# Reading an antibody interface on a DUF982 protein

The surface under this antibody is mostly helix, edged by short stretches of loop, with charged side chains lying beside nonpolar ones. It belongs to a DUF982 domain-containing protein from Agaricicola taiwanensis. The structures and outcomes here are all predictions, with no measured affinity behind them.

Target sequence: MDTKPFRDVTLQTRQIGRYLVIADTVRALRFLTDEWPGEQTDERQAAELICREVLEGKEPPELARLALVHAAKASGVFIADDPRPRR

Starting antibody Fv: VH: EVQLLESGGGLVQPGGSLRLSCAASGFTIDDYNMAWVRQAPGKGLEWVSLLIRGFNKQYYADSVKGRFTISRDNSKNTLFLQMNRLRVEDTAVYFCVRRKLSSKESSALWGRGTLVTVSS VL: DIQMTQSPSTLSASVGDRVTMTCRASQTIGNAVAWYQQKPGKAPKLLIYQASNLQSGIPSRFSGSGSGTEFTLTISSLQPDDVATYYCQQGRRLGTFGLGTKVEIK

Predicted complex (target, then binder):
Amino acid sequence: MDTKPFRDVTLQTRQIGRYLVIADTVRALRFLTDEWPGEQTDERQAAELICREVLEGKEPPELARLALVHAAKASGVFIADDPRPRR
Amino acid sequence: EVQLLESGGGLVQPGGSLRLSCAASGFTIDDYNMAWVRQAPGKGLEWVSLLIRGFNKQYYADSVKGRFTISRDNSKNTLFLQMNRLRVEDTAVYFCVRRKLSSKESSALWGRGTLVTVSS
Amino acid sequence: DIQMTQSPSTLSASVGDRVTMTCRASQTIGNAVAWYQQKPGKAPKLLIYQASNLQSGIPSRFSGSGSGTEFTLTISSLQPDDVATYYCQQGRRLGTFGLGTKVEIK
Repeated sequence: MDTKPFRDVTLQTRQIGRYLVIADTVRALRFLTDEWPGEQTDERQAAELICREVLEGKEPPELARLALVHAAKASGVFIADDPRPRR
Repeated sequence: EVQLLESGGGLVQPGGSLRLSCAASGFTIDDYNMAWVRQAPGKGLEWVSLLIRGFNKQYYADSVKGRFTISRDNSKNTLFLQMNRLRVEDTAVYFCVRRKLSSKESSALWGRGTLVTVSS
Repeated sequence: DIQMTQSPSTLSASVGDRVTMTCRASQTIGNAVAWYQQKPGKAPKLLIYQASNLQSGIPSRFSGSGSGTEFTLTISSLQPDDVATYYCQQGRRLGTFGLGTKVEIK
């Protein structure tokens, strides 16, 4: 029931041109396990393990977010969109 | 020239302790997930422990949890396995393993192994 | 825990035969499977990663297939040098192994 929420992360899905906003650990785990569009990587493995520990109450939700972002960046599925201000 | 070399194995009585070392050369150990895998005589491979890069997270097989501790010393480029309260069932060759899975390449580098014998 | 069930436990074949062995995961793992060859007294050697990718330096007679829960390692033409025990390993989580398939020449 406790989804262990965290600050938003925007990610690329399996469907080209579609993205997903993830804001909790339950959703992060489902993405990492069932919807992961990249190859199996060490970073994805680590993120799954960490998300499971967060859901068990063993780690803070921010660690799940950091691990998810790290895995997404390593696999090129992280969308760090800052579509606005300056360049 | 890239290699892993385990040491510290030997004969120990049940209840005793051993510290295994795995010296890495040709690469920086902190850049990889590192694992210990063991193989009892005449048996298959058994995952023992995993050290996760970048998050200081350690994982253990249920059979060794609470008794074994994986760690690394980056200044010595060395992985360790501290084994306490050893049991006869812990008798095995212990392999140090560097794993890399990535979008560009995958590899698994294994050491030669070091034998731990636990007997009275 | 993800269990890996490997079969057969022992496989005898003649030189030149096509040899097939399987590994079944207790839950879906996508393509997160590696296959290893091990000869007595030696460390395991990686053959196949991510279910179907041949590791550099491994002869092309080795191939892997499968996804989800069922995976296959095939040797298209068995050679004497292929006498060994073969292990699958899941890469989804903690990296558990199958019990192995020992390959022998008749």

Numbering runs sequentially along each chain, without an antibody numbering scheme. Antibody residues are marked heavy-chain or light-chain, and their partners belong to the target. Each variant is built on, and compared with, the best design so far.

## 1. Light-chain position 91

Q: What does light-chain p.Gly91Leu do in CDR-L3?

A: It is predicted to be advantageous and is carried forward. The glycine only grazes target Gln45, whereas the leucine hydrogen-bonds to it through its backbone. Heavy-chain Ser103 also gains contact with target Glu39, and light-chain Arg93 with Leu49, although light-chain Arg92 stops resting against Thr33. Since the new bond uses the main chain, leucine may help by settling the loop's shape.

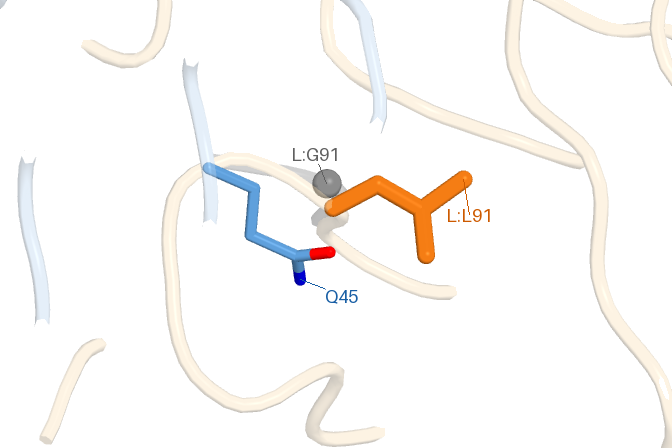
Light-chain p.Gly91Leu near target Gln45, with the old side chain in gray, the new in orange and target residues in blue. Each close-up shows one of several predicted models, with close polar atoms joined by dashes; the discussion ignores those that don't recur across predictions.

## 2. Heavy-chain position 99

Q: How does heavy-chain p.Arg99Ser fare in CDR-H3?

A: The substitution is predicted to be tolerated, with no real gain, so arginine stays. Arginine only brushes target Asp42 and Gln45, and serine still brushes Asp42, so there seems little to lose. Nearby, heavy-chain Leu101 trades its Gln40 contact and its main-chain-to-main-chain bond with Asp42 for packing against Asp42 and Gln45.

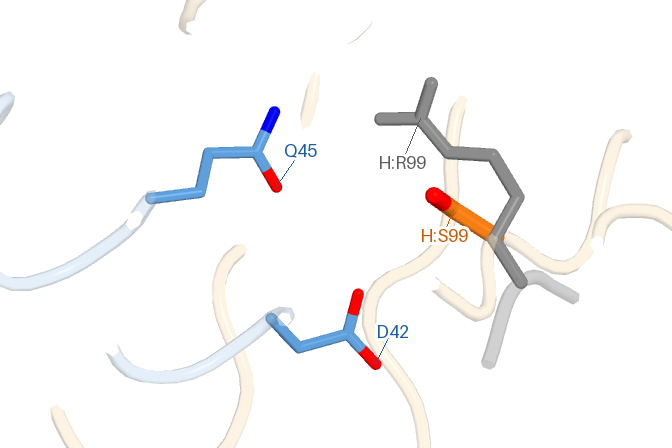
Heavy-chain p.Arg99Ser with target Asp42 and Gln45.

## 3. Heavy-chain positions 52 and 101

Q: What follows from heavy-chain p.Ile52Val in CDR-H2 together with heavy-chain p.Leu101Thr in CDR-H3?

A: The pair is predicted to be damaging. Valine keeps isoleucine's contact with target Ala46. Threonine keeps the backbone hydrogen bonds to Asp42 but no longer lies against Gln40 and Thr41 in the target loop. That lost packing is the likelier cause, though the two substitutions are not separated here.

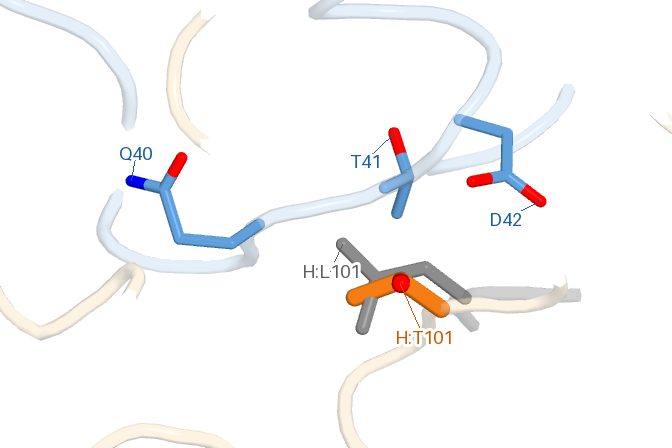
Heavy-chain p.Leu101Thr with target Gln40, Thr41 and Asp42.

## 4. Heavy-chain position 101

Q: And what of heavy-chain p.Leu101Arg on its own?

A: This is predicted to be damaging too. Arginine retains the main-chain-to-main-chain bond with target Asp42, but loses the other bond to it and the packing against Gln40 and Thr41. New hydrogen bonds from heavy-chain Arg99 to Gln45 and heavy-chain Ser103 to Glu39 do not compensate. With both threonine and arginine losing the same packing, leucine's nonpolar shape appears to suit this loop.

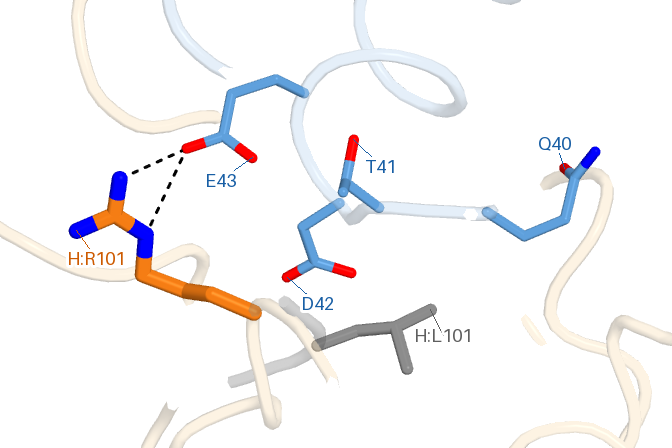
Heavy-chain p.Leu101Arg with target Gln40, Thr41, Asp42 and Glu43.

## 5. Heavy-chain position 100

Q: What happens when heavy-chain p.Lys100Asp reverses a charge in CDR-H3?

A: The reversal is predicted to be damaging. Lysine sits at the fringe of target Asp42 and Glu43, and aspartate puts a negative charge beside Asp42. Heavy-chain Leu101 also loses its Gln40 contact and its main-chain-to-main-chain bond with Asp42. Variant 2 absorbs those same losses, which points to repulsion as the difference.

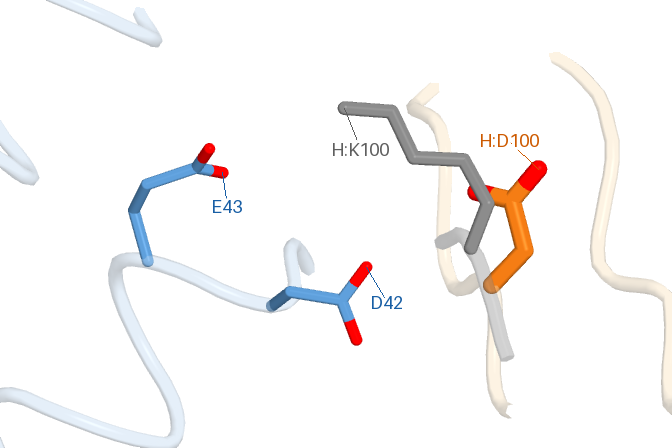
Heavy-chain p.Lys100Asp with target Asp42 and Glu43.

## 6. Heavy-chain position 33 and light-chain position 92

Q: How do heavy-chain p.Asn33Arg in CDR-H1 and light-chain p.Arg92Ser in CDR-L3 fare together?

A: They are predicted to be damaging. Where asparagine makes only glancing contact, heavy-chain Arg33 forms a salt bridge with target Asp42 and a hydrogen bond to Gln45. Light-chain Ser92, however, gives up arginine's hydrogen bonds to Thr33 and Arg44 and its contact with Glu48. Those losses may outweigh both the new bonds and any relief from having a positive charge near Arg44, but neither substitution is tested alone.

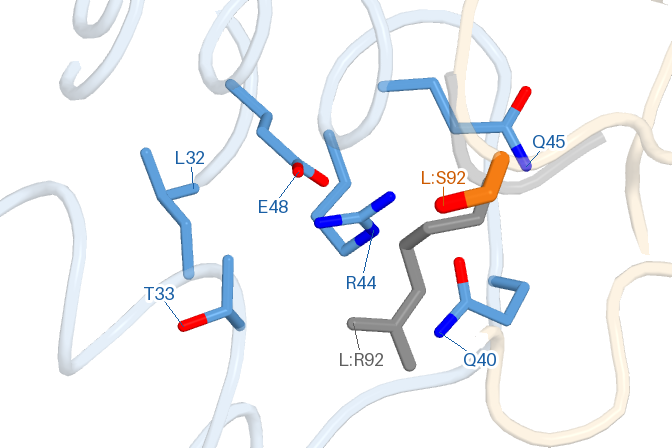
Light-chain p.Arg92Ser with target residues including Thr33, Arg44, Gln45 and Glu48.

## 7. Heavy-chain positions 55 and 104

Q: What comes of heavy-chain p.Phe55Tyr in CDR-H2 with heavy-chain p.Lys104Arg in CDR-H3?

A: Both together are predicted to be tolerated, leaving the best design so far unchanged. Tyrosine keeps phenylalanine's seat among target Ile50, Leu63, Leu66, Ala67 and His70, adding contact with Ala46 and a hydrogen bond to His70. Neither lysine nor arginine at heavy-chain position 104 holds a lasting contact with the target. Keeping the aromatic ring probably preserves what matters.

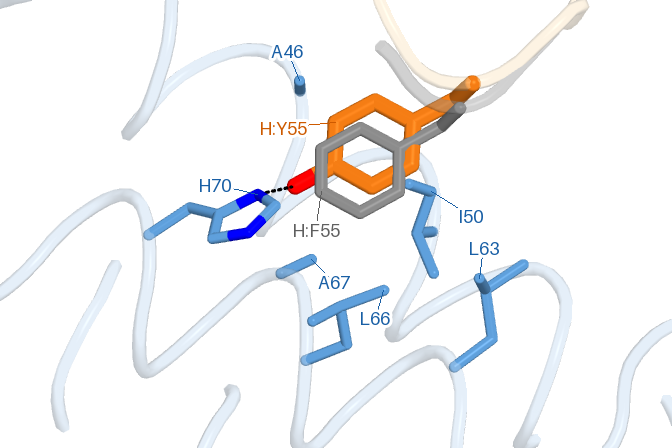
Heavy-chain p.Phe55Tyr with target Ala46, Ile50, Leu63, Leu66, Ala67 and His70.

## 8. Light-chain position 94

Q: What is the effect of light-chain p.Leu94Phe in CDR-L3?

A: Here the change is predicted to be damaging. Both side chains rest against target Leu49, but with phenylalanine the neighbouring light-chain Arg93 loses its backbone bond to Gln45 and its packing against Glu48. Gains elsewhere, including a bond from heavy-chain Arg99 to Gln45, do not make up for it. The bulkier ring may nudge the loop out of position.

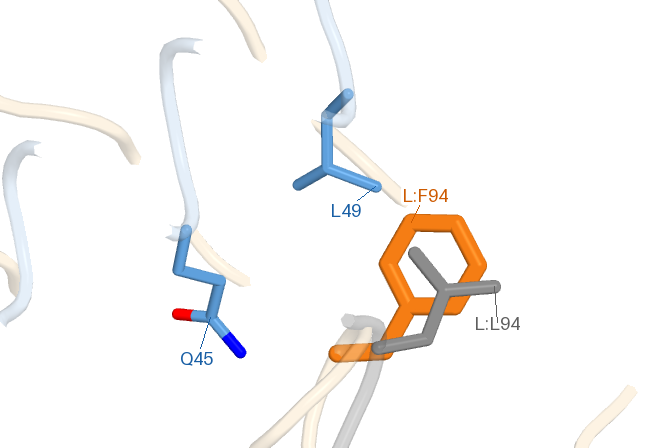
Light-chain p.Leu94Phe with target Gln45 and Leu49.

## 9. Heavy-chain position 59 and light-chain position 93

Q: Where do heavy-chain p.Tyr59Val in CDR-H2 and light-chain p.Arg93Ser in CDR-L3 lead?

A: This combination is predicted to be damaging. Valine still meets target Leu49 but loses tyrosine's packing and hydrogen bond with Glu53. Light-chain Arg93 lies along Glu48, Leu49 and Arg52, with a salt bridge to Glu48 and a backbone bond to Gln45, while serine merely skims Gln45. Both shorter side chains lose their hold on the same helix, so either could be responsible.

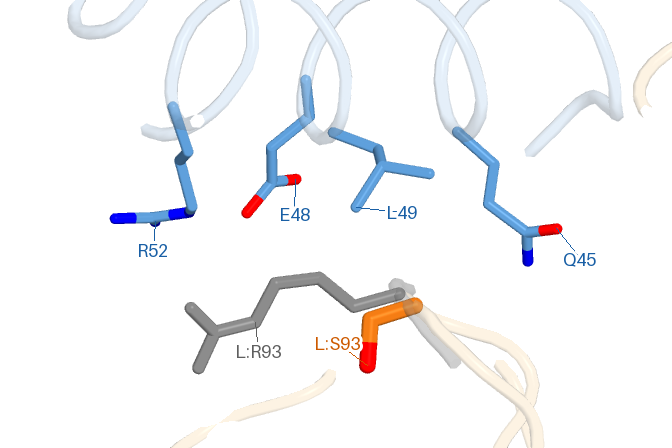
Light-chain p.Arg93Ser with target Gln45, Glu48, Leu49 and Arg52.

## 10. Heavy-chain position 55

Q: What does heavy-chain p.Phe55Ile do?

A: Isoleucine is predicted to be damaging. It keeps target Ile50 and Ala67 but loses Leu63, Leu66 and His70. Farther away, light-chain Arg92 loses its bonds to Thr33 and Arg44, and light-chain Ala32 leaves Gln40. Set beside tyrosine, this suggests that being nonpolar is not enough: the patch seems to need the breadth of a ring.

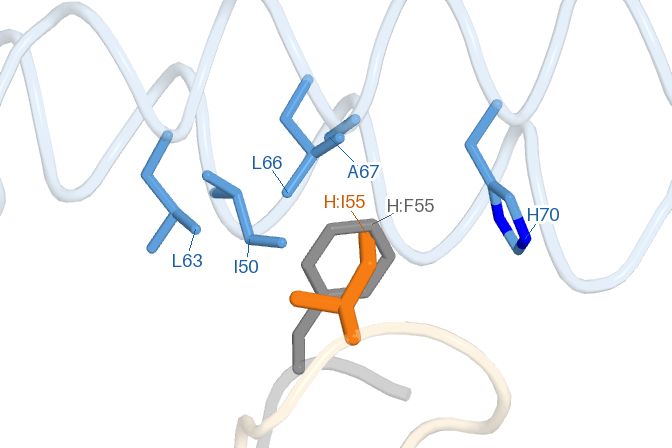
Heavy-chain p.Phe55Ile with target Ile50, Leu63, Leu66, Ala67 and His70.

## 11. Heavy-chain positions 52 and 54

Q: How do heavy-chain p.Ile52Leu and p.Gly54Asp, both in CDR-H2, fare?

A: The pair is predicted to be advantageous and becomes the best design so far. Leucine keeps the contact with target Ala46 and extends to Leu49. Glycine has no lasting partner, whereas aspartate rests against His70 and hydrogen-bonds to it, though it also sits near the negative Glu43. The added contacts plausibly outweigh that repulsion, but the credit cannot be divided between the substitutions.

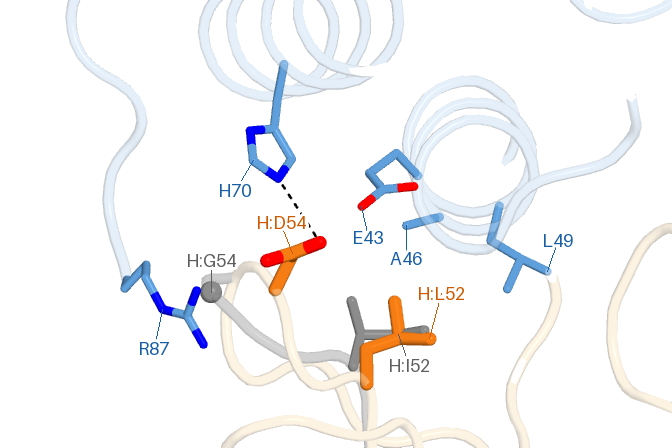
Heavy-chain p.Ile52Leu and p.Gly54Asp with target residues including Glu43, Ala46, Leu49 and His70.

## 12. Heavy-chain position 59

Q: What happens with heavy-chain p.Tyr59Ile alone?

A: It is predicted to be damaging. Like valine, isoleucine keeps target Leu49 and loses the packing and hydrogen bond with Glu53. Heavy-chain Lys57 moves closer against Glu53 and Glu59, but heavy-chain Phe55 slips off His70. Tyrosine probably suits this spot because its ring covers nonpolar surface while its hydroxyl reaches the acid.

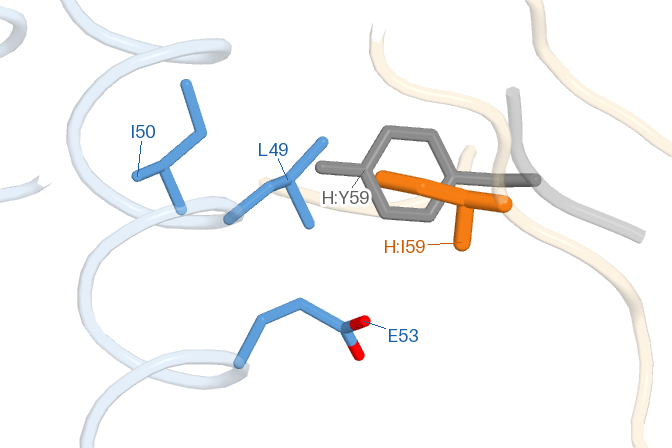
Heavy-chain p.Tyr59Ile with target Leu49, Ile50 and Glu53.

## 13. Heavy-chain position 34

Q: What about heavy-chain p.Met34Val in CDR-H1?

A: Valine is predicted to be tolerated, an essentially neutral change that is not kept. Neither side chain stays in touch with the target, which probably explains the indifference. The only gain is closer contact between heavy-chain Lys57 and target Glu59.

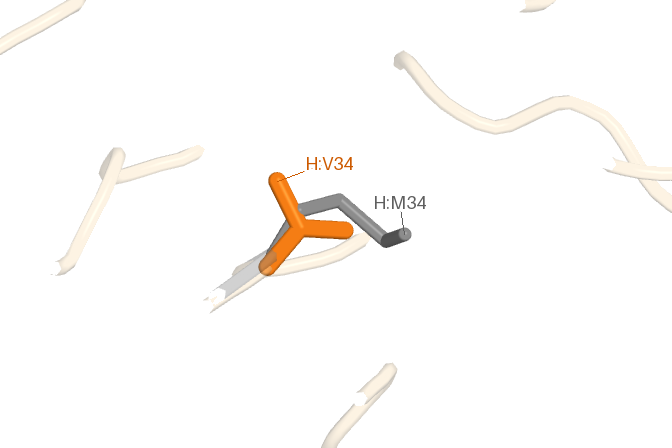
Heavy-chain p.Met34Val, with no target residue near enough to draw.

## 14. Heavy-chain positions 57 and 99

Q: What results from heavy-chain p.Lys57Thr in CDR-H2 combined with heavy-chain p.Arg99Ser?

A: Together they are predicted to be severely damaging. Lysine lies against target Ile50 and forms salt bridges with Glu53 and Glu59, while the short, uncharged threonine only grazes Ile50 and Glu59. Heavy-chain Phe55 also loses His70, and light-chain Arg93 loses Leu49. The serine again changes only marginal contacts and is tolerated alone in variant 2, so losing lysine is the likely cause, although that comparison uses an earlier design.

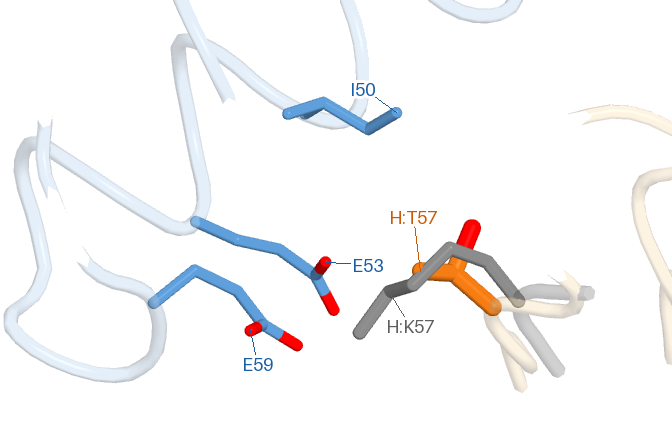
Heavy-chain p.Lys57Thr with target Ile50, Glu53 and Glu59.

## 15. Heavy-chain position 33 and light-chain position 93

Q: How does the design respond to heavy-chain p.Asn33Lys with light-chain p.Arg93Trp?

A: The two are predicted to be damaging in combination. Lysine replaces asparagine's hydrogen bond to target Asp42 with a salt bridge and also bonds to Gln45. Tryptophan still covers Glu48, Leu49 and Arg52 and hydrogen-bonds to Glu48, but arginine's salt bridge and backbone bond to Gln45 are gone. Light-chain Arg92 loses its bonds to Thr33 and Arg44 as well. A disturbed CDR-L3 is a plausible cause, though the lysine cannot be ruled out.

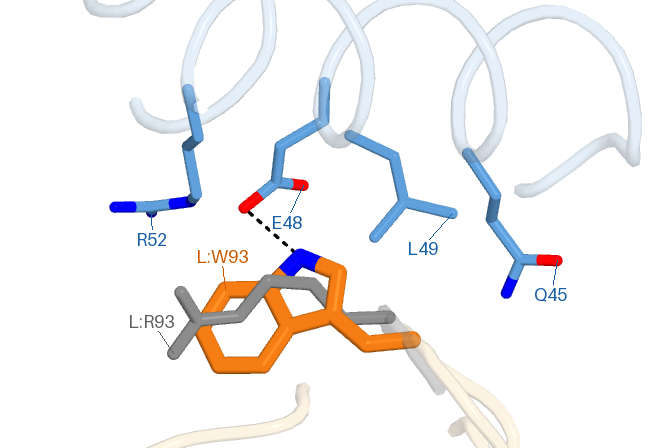
Light-chain p.Arg93Trp with target Gln45, Glu48, Leu49 and Arg52.

## 16. Heavy-chain position 55

Q: What does heavy-chain p.Phe55Tyr do alone, now that heavy-chain Asp54 is its neighbour?

A: It is predicted to be tolerated, without improvement, and phenylalanine remains. Tyrosine keeps the nonpolar patch, adds target Ala46 and hydrogen-bonds to His70 instead of packing against it. Heavy-chain Asp54 meanwhile loses His70 and moves away from Glu43. The two neighbours may compete for the histidine, so one bond simply replaces another.

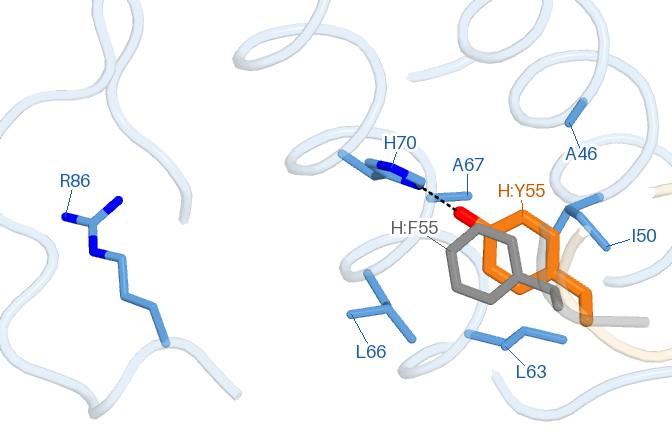
Heavy-chain p.Phe55Tyr with target residues including Ala46, Ile50, Leu63, Leu66, Ala67 and His70.

## What this target wants from a binder

The best design overall is variant 11, carrying light-chain p.Gly91Leu and heavy-chain p.Ile52Leu and p.Gly54Asp. It is predicted to improve on the start, and its interface is modelled with confidence.

Final sequence: VH: EVQLLESGGGLVQPGGSLRLSCAASGFTIDDYNMAWVRQAPGKGLEWVSLLLRDFNKQYYADSVKGRFTISRDNSKNTLFLQMNRLRVEDTAVYFCVRRKLSSKESSALWGRGTLVTVSS VL: DIQMTQSPSTLSASVGDRVTMTCRASQTIGNAVAWYQQKPGKAPKLLIYQASNLQSGIPSRFSGSGSGTEFTLTISSLQPDDVATYYCQQLRRLGTFGLGTKVEIK

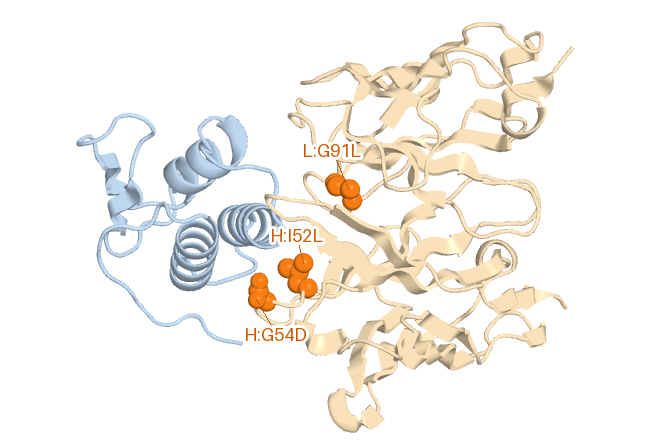
The whole final complex, with the target in pale blue, the binder in pale orange and the side chains that differ from the start as orange spheres.

In the heavy chain, the predictions favor an aromatic ring at position 55 for the patch between target Ile50 and His70, a long positive side chain at 57 for Glu53 and Glu59, and tyrosine at 59 to span Leu49 and Glu53. They favor Leu52 and Asp54 as a pair, and Leu101 against the target's Gln40–Thr41 loop.

In the light chain, they favor leucine at 91 and 94. Arginines at 92 and 93 also appear to matter for the region around target Gln45 and Glu48, though each is only replaced alongside another substitution.

The predictions argue against a negative charge at heavy-chain position 100, smaller aliphatic side chains at heavy-chain 55 or 59, and a ring at light-chain 94. They also discourage giving up existing contacts for a new salt bridge: neither variant that gains one to target Asp42 comes out ahead.